User: The target is a tetratricopeptide repeat protein from Flavobacteriaceae.

Target sequence: MENLSLYENLFIKADGLIGEGKVSEAKELLEEILEQCPDFGKAHNHLGWIHYNKLSNHEKAIYHYKLAIKFDPNYPATYLNYAYLLVDLNRFKEAKEHIDFTFKTLENIDYCNFYSELGRIYELESDYVVAYTYYQKASKLAFNPQFIENMKINTQRLSNKMSIFDKIKIKFKKKI

Starting minibinder: MKKKTAVELRREAKKAFDNFADNVKAAYAGSKSEEEVRRELTEAEKQLNVELRPIRKALRALL

Backbone model:
């Protein structure tokens, strides 16, 4: 049995390499970790991110994200990264189901990020009233002022797209 | 009267993040082994999550 502290240290190094833009080195190190510890969930998350964001390999990204959730189901970053991927792929039904699963499975997470993705989903589906409401919920749950400002930009963008009837619906609704 | 406003809850969250930043700084202070630094960072993250849990719950209740 290998020393788990060693693999945690290698993972921290791989995470740092990603931050430095040294993606090829990070990928090799993460693969080395998984060769010895194939159920290291966080390494799967980071490989999923690399395949999605740097290598445009959506199938491998999905594979690794699903394994990351299987092996480390309490690591919230994977749930958010997978939501981003599904939305970027226009797999909106799956994204909504995944976010719902996340809310039922995890507690004490950055809910604002998931509500913002729900806003993106409904905006891309041209359901601007629902999108507007989700961006507002995201803003109300956020701690970061820049994130709150981004939600205001999003709702302003939607106001420019909405019909007068849509705007009336927003003024009279109390909650979703 | 209501328990706490969103403004009050965000102020509490800022304190939690400030404490986290202080704990991270302390973890890297002095001559510590790599393993000790890692342990202190893990504890700092755990403490942040403990502090944020009631705040997040209360914010969700205001939706």

All structures and effects here come from comparing computed models, not from measurements.

The first step changes the binder's glutamate 43 to aspartate and leucine 62 to lysine. Neither original residue touches the target consistently. Weaker or stronger?

Reply: Stronger, by prediction, so this variant becomes the reference. Asp43 and Lys62 make no lasting contact either, which leaves the gain unexplained by the interface.

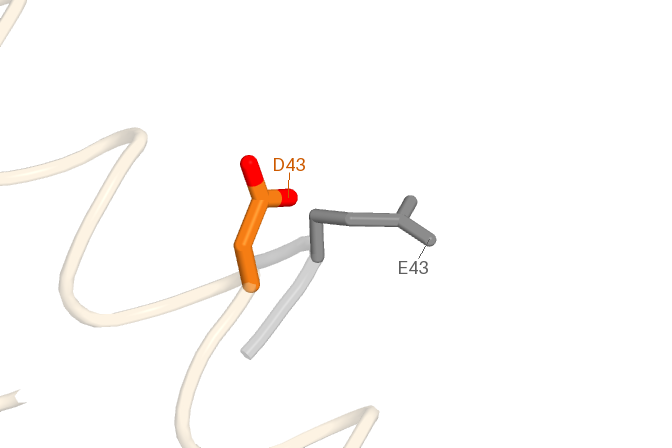
Glutamate 43 to aspartate, with the old side chain gray and the new one orange; target residues, blue in these close-ups, are too distant to appear. Only one of the repeated predictions is pictured each time, with dashes for its possible hydrogen bonds; the description keeps to bonds found in a majority of the models.

User: Now arginine 53 to serine, arginine 56 to leucine and leucine 59 to methionine. Both arginines hydrogen-bond to the target's Asn108, and they form salt bridges with its Glu107 and Asp110, respectively. Leu59 rests against its Leu141 and Phe143. Favourable or unfavourable?

Reply: Strongly unfavourable for predicted binding, with no reliable placement on the target. Losing the positive charges beside an acidic loop is a plausible cause, though the three substitutions cannot be separated.

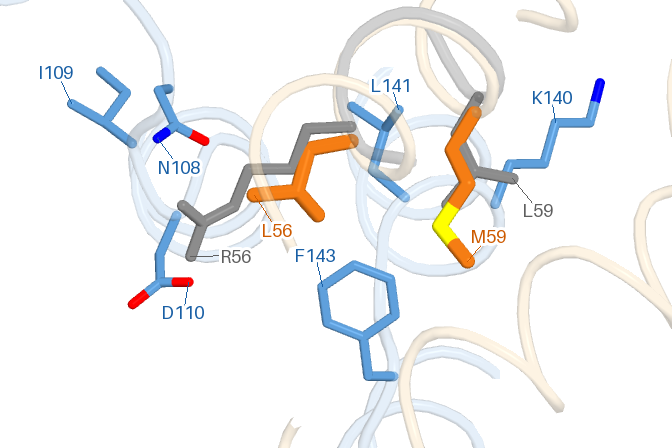
Arginine 56 to leucine and leucine 59 to methionine, overlaid on the reference pose near the target's Asn108, Asp110 and Phe143.

User: Next are arginine 10 to lysine, alanine 13 to valine and arginine 60 to leucine. Arg10 hydrogen-bonds to the target backbone at Ser139, Lys140 and Ala142. Ala13 touches the target's Phe143, and Arg60 lies against its Tyr111 and Leu141, hydrogen-bonding to the tyrosine. Should I worry about binding?

Reply: Yes, it is predicted to worsen greatly, and the binder's position becomes uncertain. Lysine keeps the charge but lacks arginine's broad fan of hydrogen-bond donors, and valine may crowd the target's Phe143. Any of the three could be responsible.

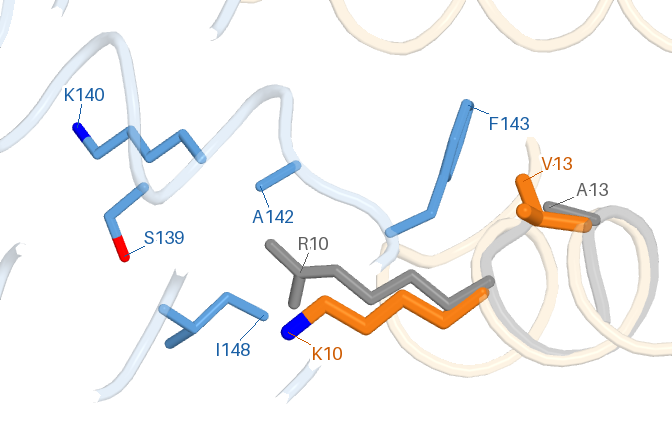
Arginine 10 to lysine and alanine 13 to valine, overlaid on the reference pose beside the target's Ser139, Lys140, Ala142 and Phe143.

User: Take asparagine 49 to glutamine, arginine 53 to tyrosine and leucine 59 to valine. Asn49 has a backbone hydrogen bond with the target's Asn108, Arg53 engages its Glu107 and Asn108, and Leu59 meets its Leu141 and Phe143. How does affinity compare with the reference?

Reply: It is expected to fall far short, and no convincing complex emerges. Tyrosine cannot form the salt bridge, and valine has less reach than leucine; either might contribute, as might the glutamine.

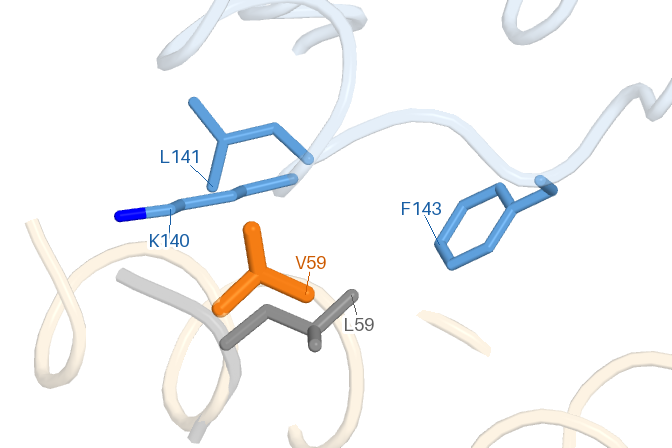
Leucine 59 to valine, overlaid on the reference pose near the target's Leu141 and Phe143.

User: For alanine 13 to histidine alone, at the contact with the target's Phe143, which way does binding move?

Reply: Sharply downward in the prediction, with no dependable pose. Alanine's methyl group already reaches the target's ring, so there is probably too little room for an imidazole.

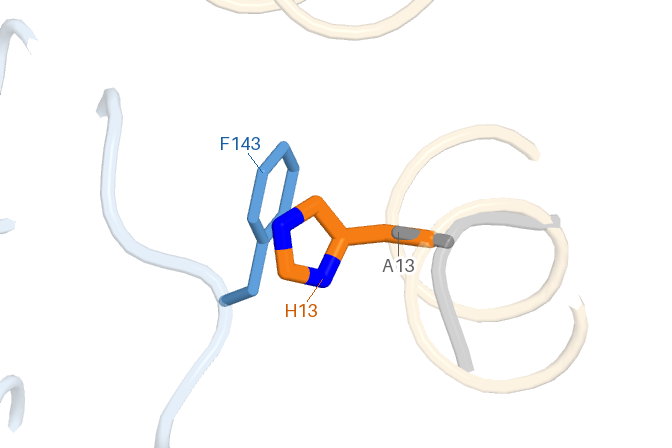
Alanine 13 to histidine, overlaid on the reference pose beside the target's Phe143.

User: Leu59 sits against the target's Leu141 and Phe143. Is leucine 59 to isoleucine worth synthesizing for tighter binding?

Reply: No, it is predicted to bind much worse, and its placement is unresolved. The two side chains are equally large and similarly hydrophobic, so shape is the likely issue. Isoleucine branches closer to the backbone, which may spoil the fit and suits a helix less well.

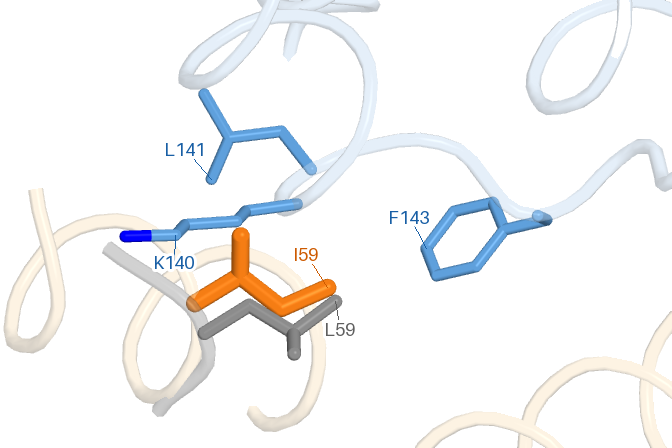
Leucine 59 to isoleucine, overlaid on the reference pose near the target's Leu141 and Phe143.

User: Consider phenylalanine 17 to tyrosine, glutamate 35 to aspartate and leucine 52 to phenylalanine. Phe17 and Leu52 both press on the target's Phe143, while Glu35 only grazes its Ser5 and Asn9. Weaker or stronger?

Reply: Much weaker, as modelled, without a trustworthy binding position. Extra rigid bulk around the target's Phe143 could crowd it, but this step isolates none of the substitutions.

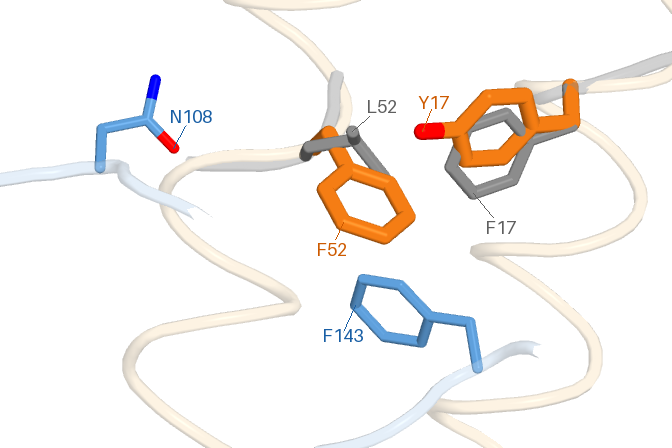
Phenylalanine 17 to tyrosine and leucine 52 to phenylalanine, overlaid on the reference pose by the target's Asn108 and Phe143.

User: Leu52 contacts the target's Phe143. Is leucine 52 to isoleucine, on its own, favourable or unfavourable?

Reply: Unfavourable: predicted binding drops, and the reference stays. Ile52 still touches the target's Phe143, so the contacts do not explain the loss. Branching near the backbone may make the packing less comfortable.

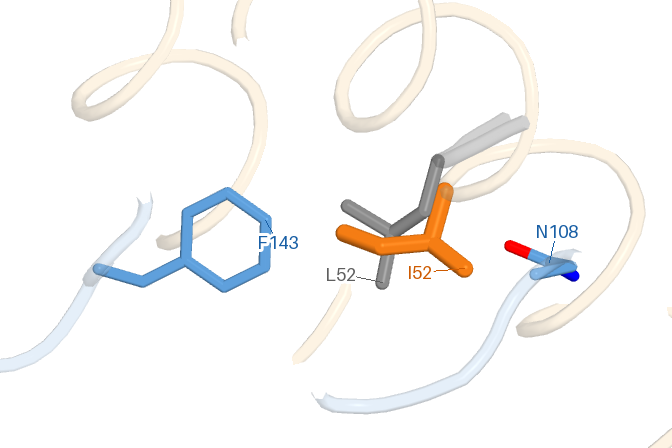
Leucine 52 to isoleucine, with the target's Asn108 and Phe143.

User: Arg60 hydrogen-bonds to the target's Tyr111 and leans on that residue and its Leu141. Could arginine 60 to methionine wreck binding?

Reply: No, it is predicted to enhance it, and this becomes the new reference. Met60 gives up the hydrogen bond but keeps the packing against both target residues. A flexible, uncharged chain probably suits this hydrophobic patch. The earlier leucine here came with other substitutions, so its own effect is unknown.

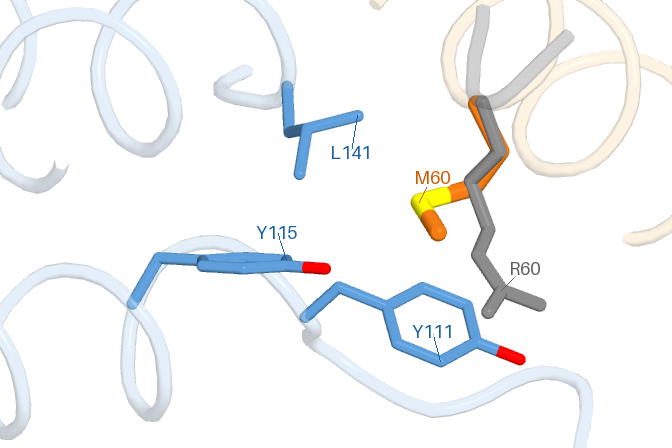
Arginine 60 to methionine, with the target's Tyr111, Tyr115 and Leu141.

User: Now arginine 56 to phenylalanine and leucine 63 to glutamate. Arg56 hydrogen-bonds to the target's Asn108 and Ile109 and pairs with its Asp110. Leu63, the binder's last residue, lies against the target's Tyr115, Lys137, Lys140 and Leu141. How does this compare with the reference?

Reply: Its predicted affinity is far lower, and the model cannot dock it with confidence. Phenylalanine offers none of arginine's polar bonds, while glutamate puts a charge where leucine supplied nonpolar packing. Either could account for the loss.

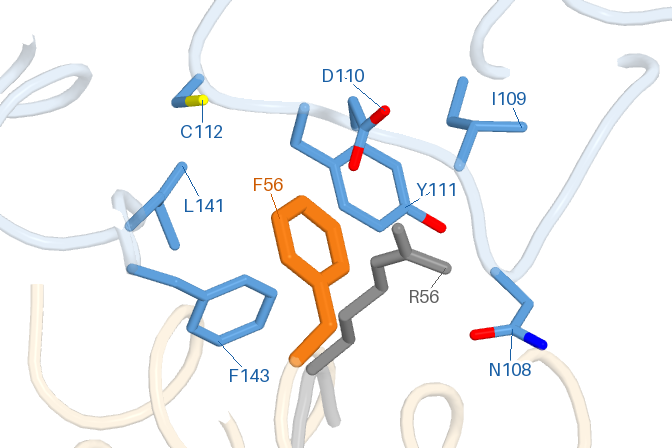
Arginine 56 to phenylalanine, overlaid on the reference pose near the target's Asn108, Ile109, Asp110 and Phe143.

User: Next come phenylalanine 17 to glutamate, glutamate 35 to asparagine and leucine 52 to arginine. Phe17 and Leu52 flank the target's Phe143, and Glu35 just brushes its Ser5 and Asn9. In which direction does binding change?

Reply: Upward: predicted binding improves, and all three carry into the new reference. Glu17 hardly reaches the target's Phe143, but Arg52 maintains contact with it, plausibly because arginine's long, flexible chain can lie along a ring. Asn35 hydrogen-bonds to the target's Asn9, and the binder's Glu34 and Leu41 now touch the target's Asn9 and Ile12, respectively. Closer contact with that helix may help, though no single substitution can take the credit.

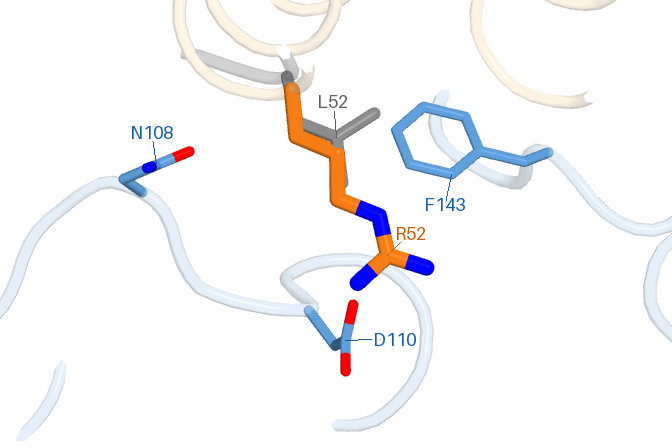
Leucine 52 to arginine, with the target's Asn108, Asp110 and Phe143.

User: Ala13 still touches the target's Phe143. Is alanine 13 to leucine worth making for tighter binding?

Reply: No, it is expected to bind far worse, and no clear pose remains. Hydrophobic leucine fares like the more polar histidine, which points to size as the problem. The valine-containing variant is consistent with that.

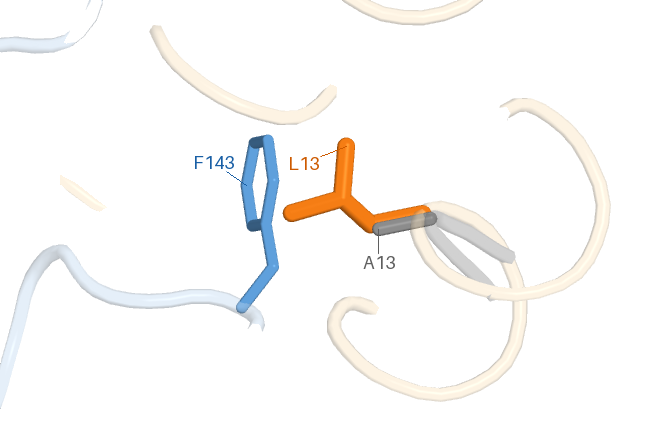
Alanine 13 to leucine, overlaid on the reference pose beside the target's Phe143.

User: What about leucine 59 to phenylalanine with leucine 63 to phenylalanine? Leu59 contacts the target's Leu141 and Phe143, and Leu63 its Lys137, Lys140 and Leu141. Weaker or stronger?

Reply: Much weaker in the prediction, with the binding position in doubt. The rings preserve hydrophobicity but may not fit where the leucines do. That agrees with the shape sensitivity at position 59, although position 63 could also contribute.

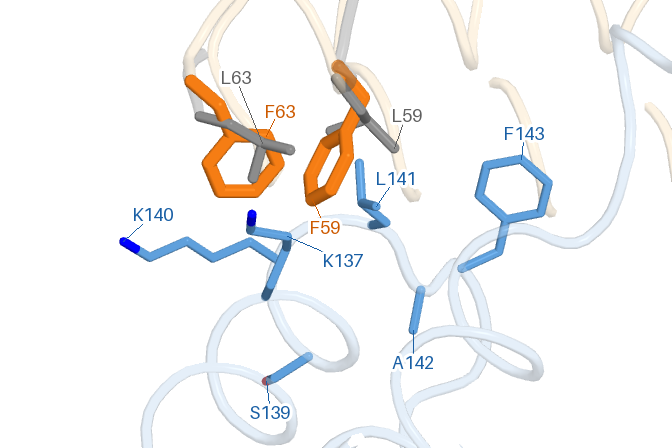
Leucines 59 and 63 to phenylalanine, overlaid on the reference pose by the target's Lys137, Lys140, Leu141 and Phe143.

User: Take arginine 10 to leucine, glutamate 34 to lysine and arginine 56 to phenylalanine. Arg10 bonds to the target backbone at Ser139, Lys140 and Ala142, Glu34 touches the target's Asn9, and Arg56 bonds to its loop from Asn108 to Asp110. Favourable or unfavourable?

Reply: Very unfavourable for computed binding, and the complex is poorly defined. Nonpolar side chains cannot replace either arginine's hydrogen bonds, which seems the likeliest cause. The charge reversal at position 34 cannot be judged separately.

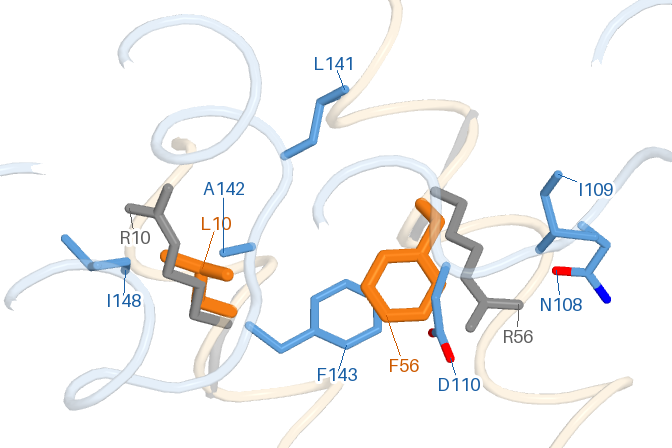
Arginine 56 to phenylalanine and arginine 10 to leucine, overlaid on the reference pose near the target's Asn108, Asp110, Ala142 and Phe143.

User: Now arginine 10 to methionine, arginine 38 to leucine and arginine 56 to asparagine. Arg10 and Arg56 make the bonds just described. Arg38 forms a salt bridge with the target's Glu8, hydrogen-bonds to its Asn9 and touches its Ser5 and Ile12. Is binding at risk?

Reply: Yes, it is predicted to deteriorate badly, leaving no credible pose. Methionine and leucine give up the polar bonds, and asparagine is short and uncharged. Separate anchor points are probably lost together, so their individual importance stays unclear.

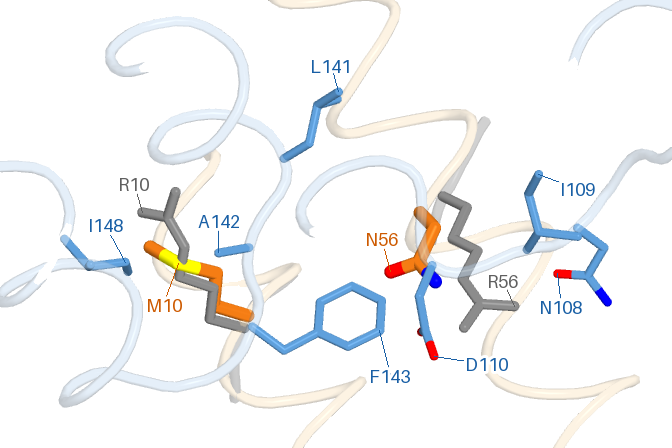
Arginine 56 to asparagine and arginine 10 to methionine, overlaid on the reference pose near the target's Asn108, Asp110, Ala142 and Phe143.

User: Consider asparagine 49 to glutamine, arginine 56 to tyrosine and leucine 63 to aspartate. Asn49 and Arg56 bond to the target's loop around Asn108, and Leu63 rests on its Lys137, Lys140 and Leu141. How does affinity compare with the reference?

Reply: The prediction puts it far below, with no firm placement. Tyrosine can hydrogen-bond but cannot form a salt bridge with the target's Asp110, and aspartate offers little nonpolar surface. These are possible causes, with glutamine's part also unresolved.

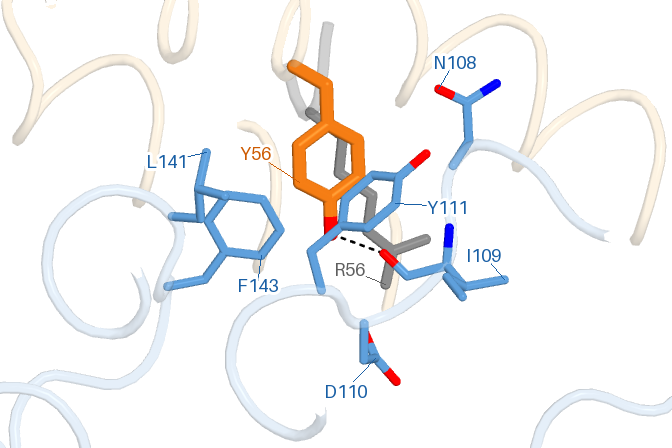
Arginine 56 to tyrosine, with the target's Asn108, Ile109, Asp110, Tyr111 and Phe143.

User: Which design is best overall?

Reply: The reference from step eleven, carrying Glu17, Asn35, Asp43, Arg52, Met60 and Lys62. It is predicted to bind far better than the start, with a confidently modelled interface.

Final sequence: MKKKTAVELRREAKKAEDNFADNVKAAYAGSKSENEVRRELTDAEKQLNVERRPIRKALMAKL

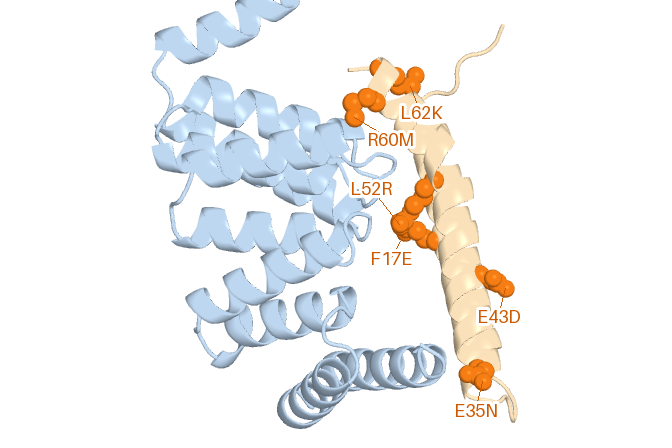
The whole final complex, with the target pale blue, the binder pale orange and side chains that differ from the start as orange spheres.

User: What does this target want from a binder?

Reply: The predictions favor a close fit around the target's Phe143, which the binder's Arg10, Ala13, Arg52, Ile55, Arg56 and Leu59 all touch. Position 13 should stay small and position 59 should stay leucine. Position 52 accepts leucine or, alongside Glu17 and Asn35, arginine. Nearby, methionine is favored over arginine at 60, against the target's Tyr111 and Leu141, while Leu63 extends the nonpolar contact.

The best design also keeps its polar anchors. Arg10 holds the target backbone at Ser139, Lys140 and Ala142. Arg53 and Arg56, joined by Asn49, engage the target's acidic loop from Glu107 to Asp110, and Arg38 and Asn35 bond to its helix bearing Glu8 and Asn9. Every variant replacing one of these arginines or Leu63 fares far worse in prediction, though always with other substitutions present.

The predictions argue against stripping those anchors and, most directly, against bulk at position 13 or isoleucine at 52 or 59.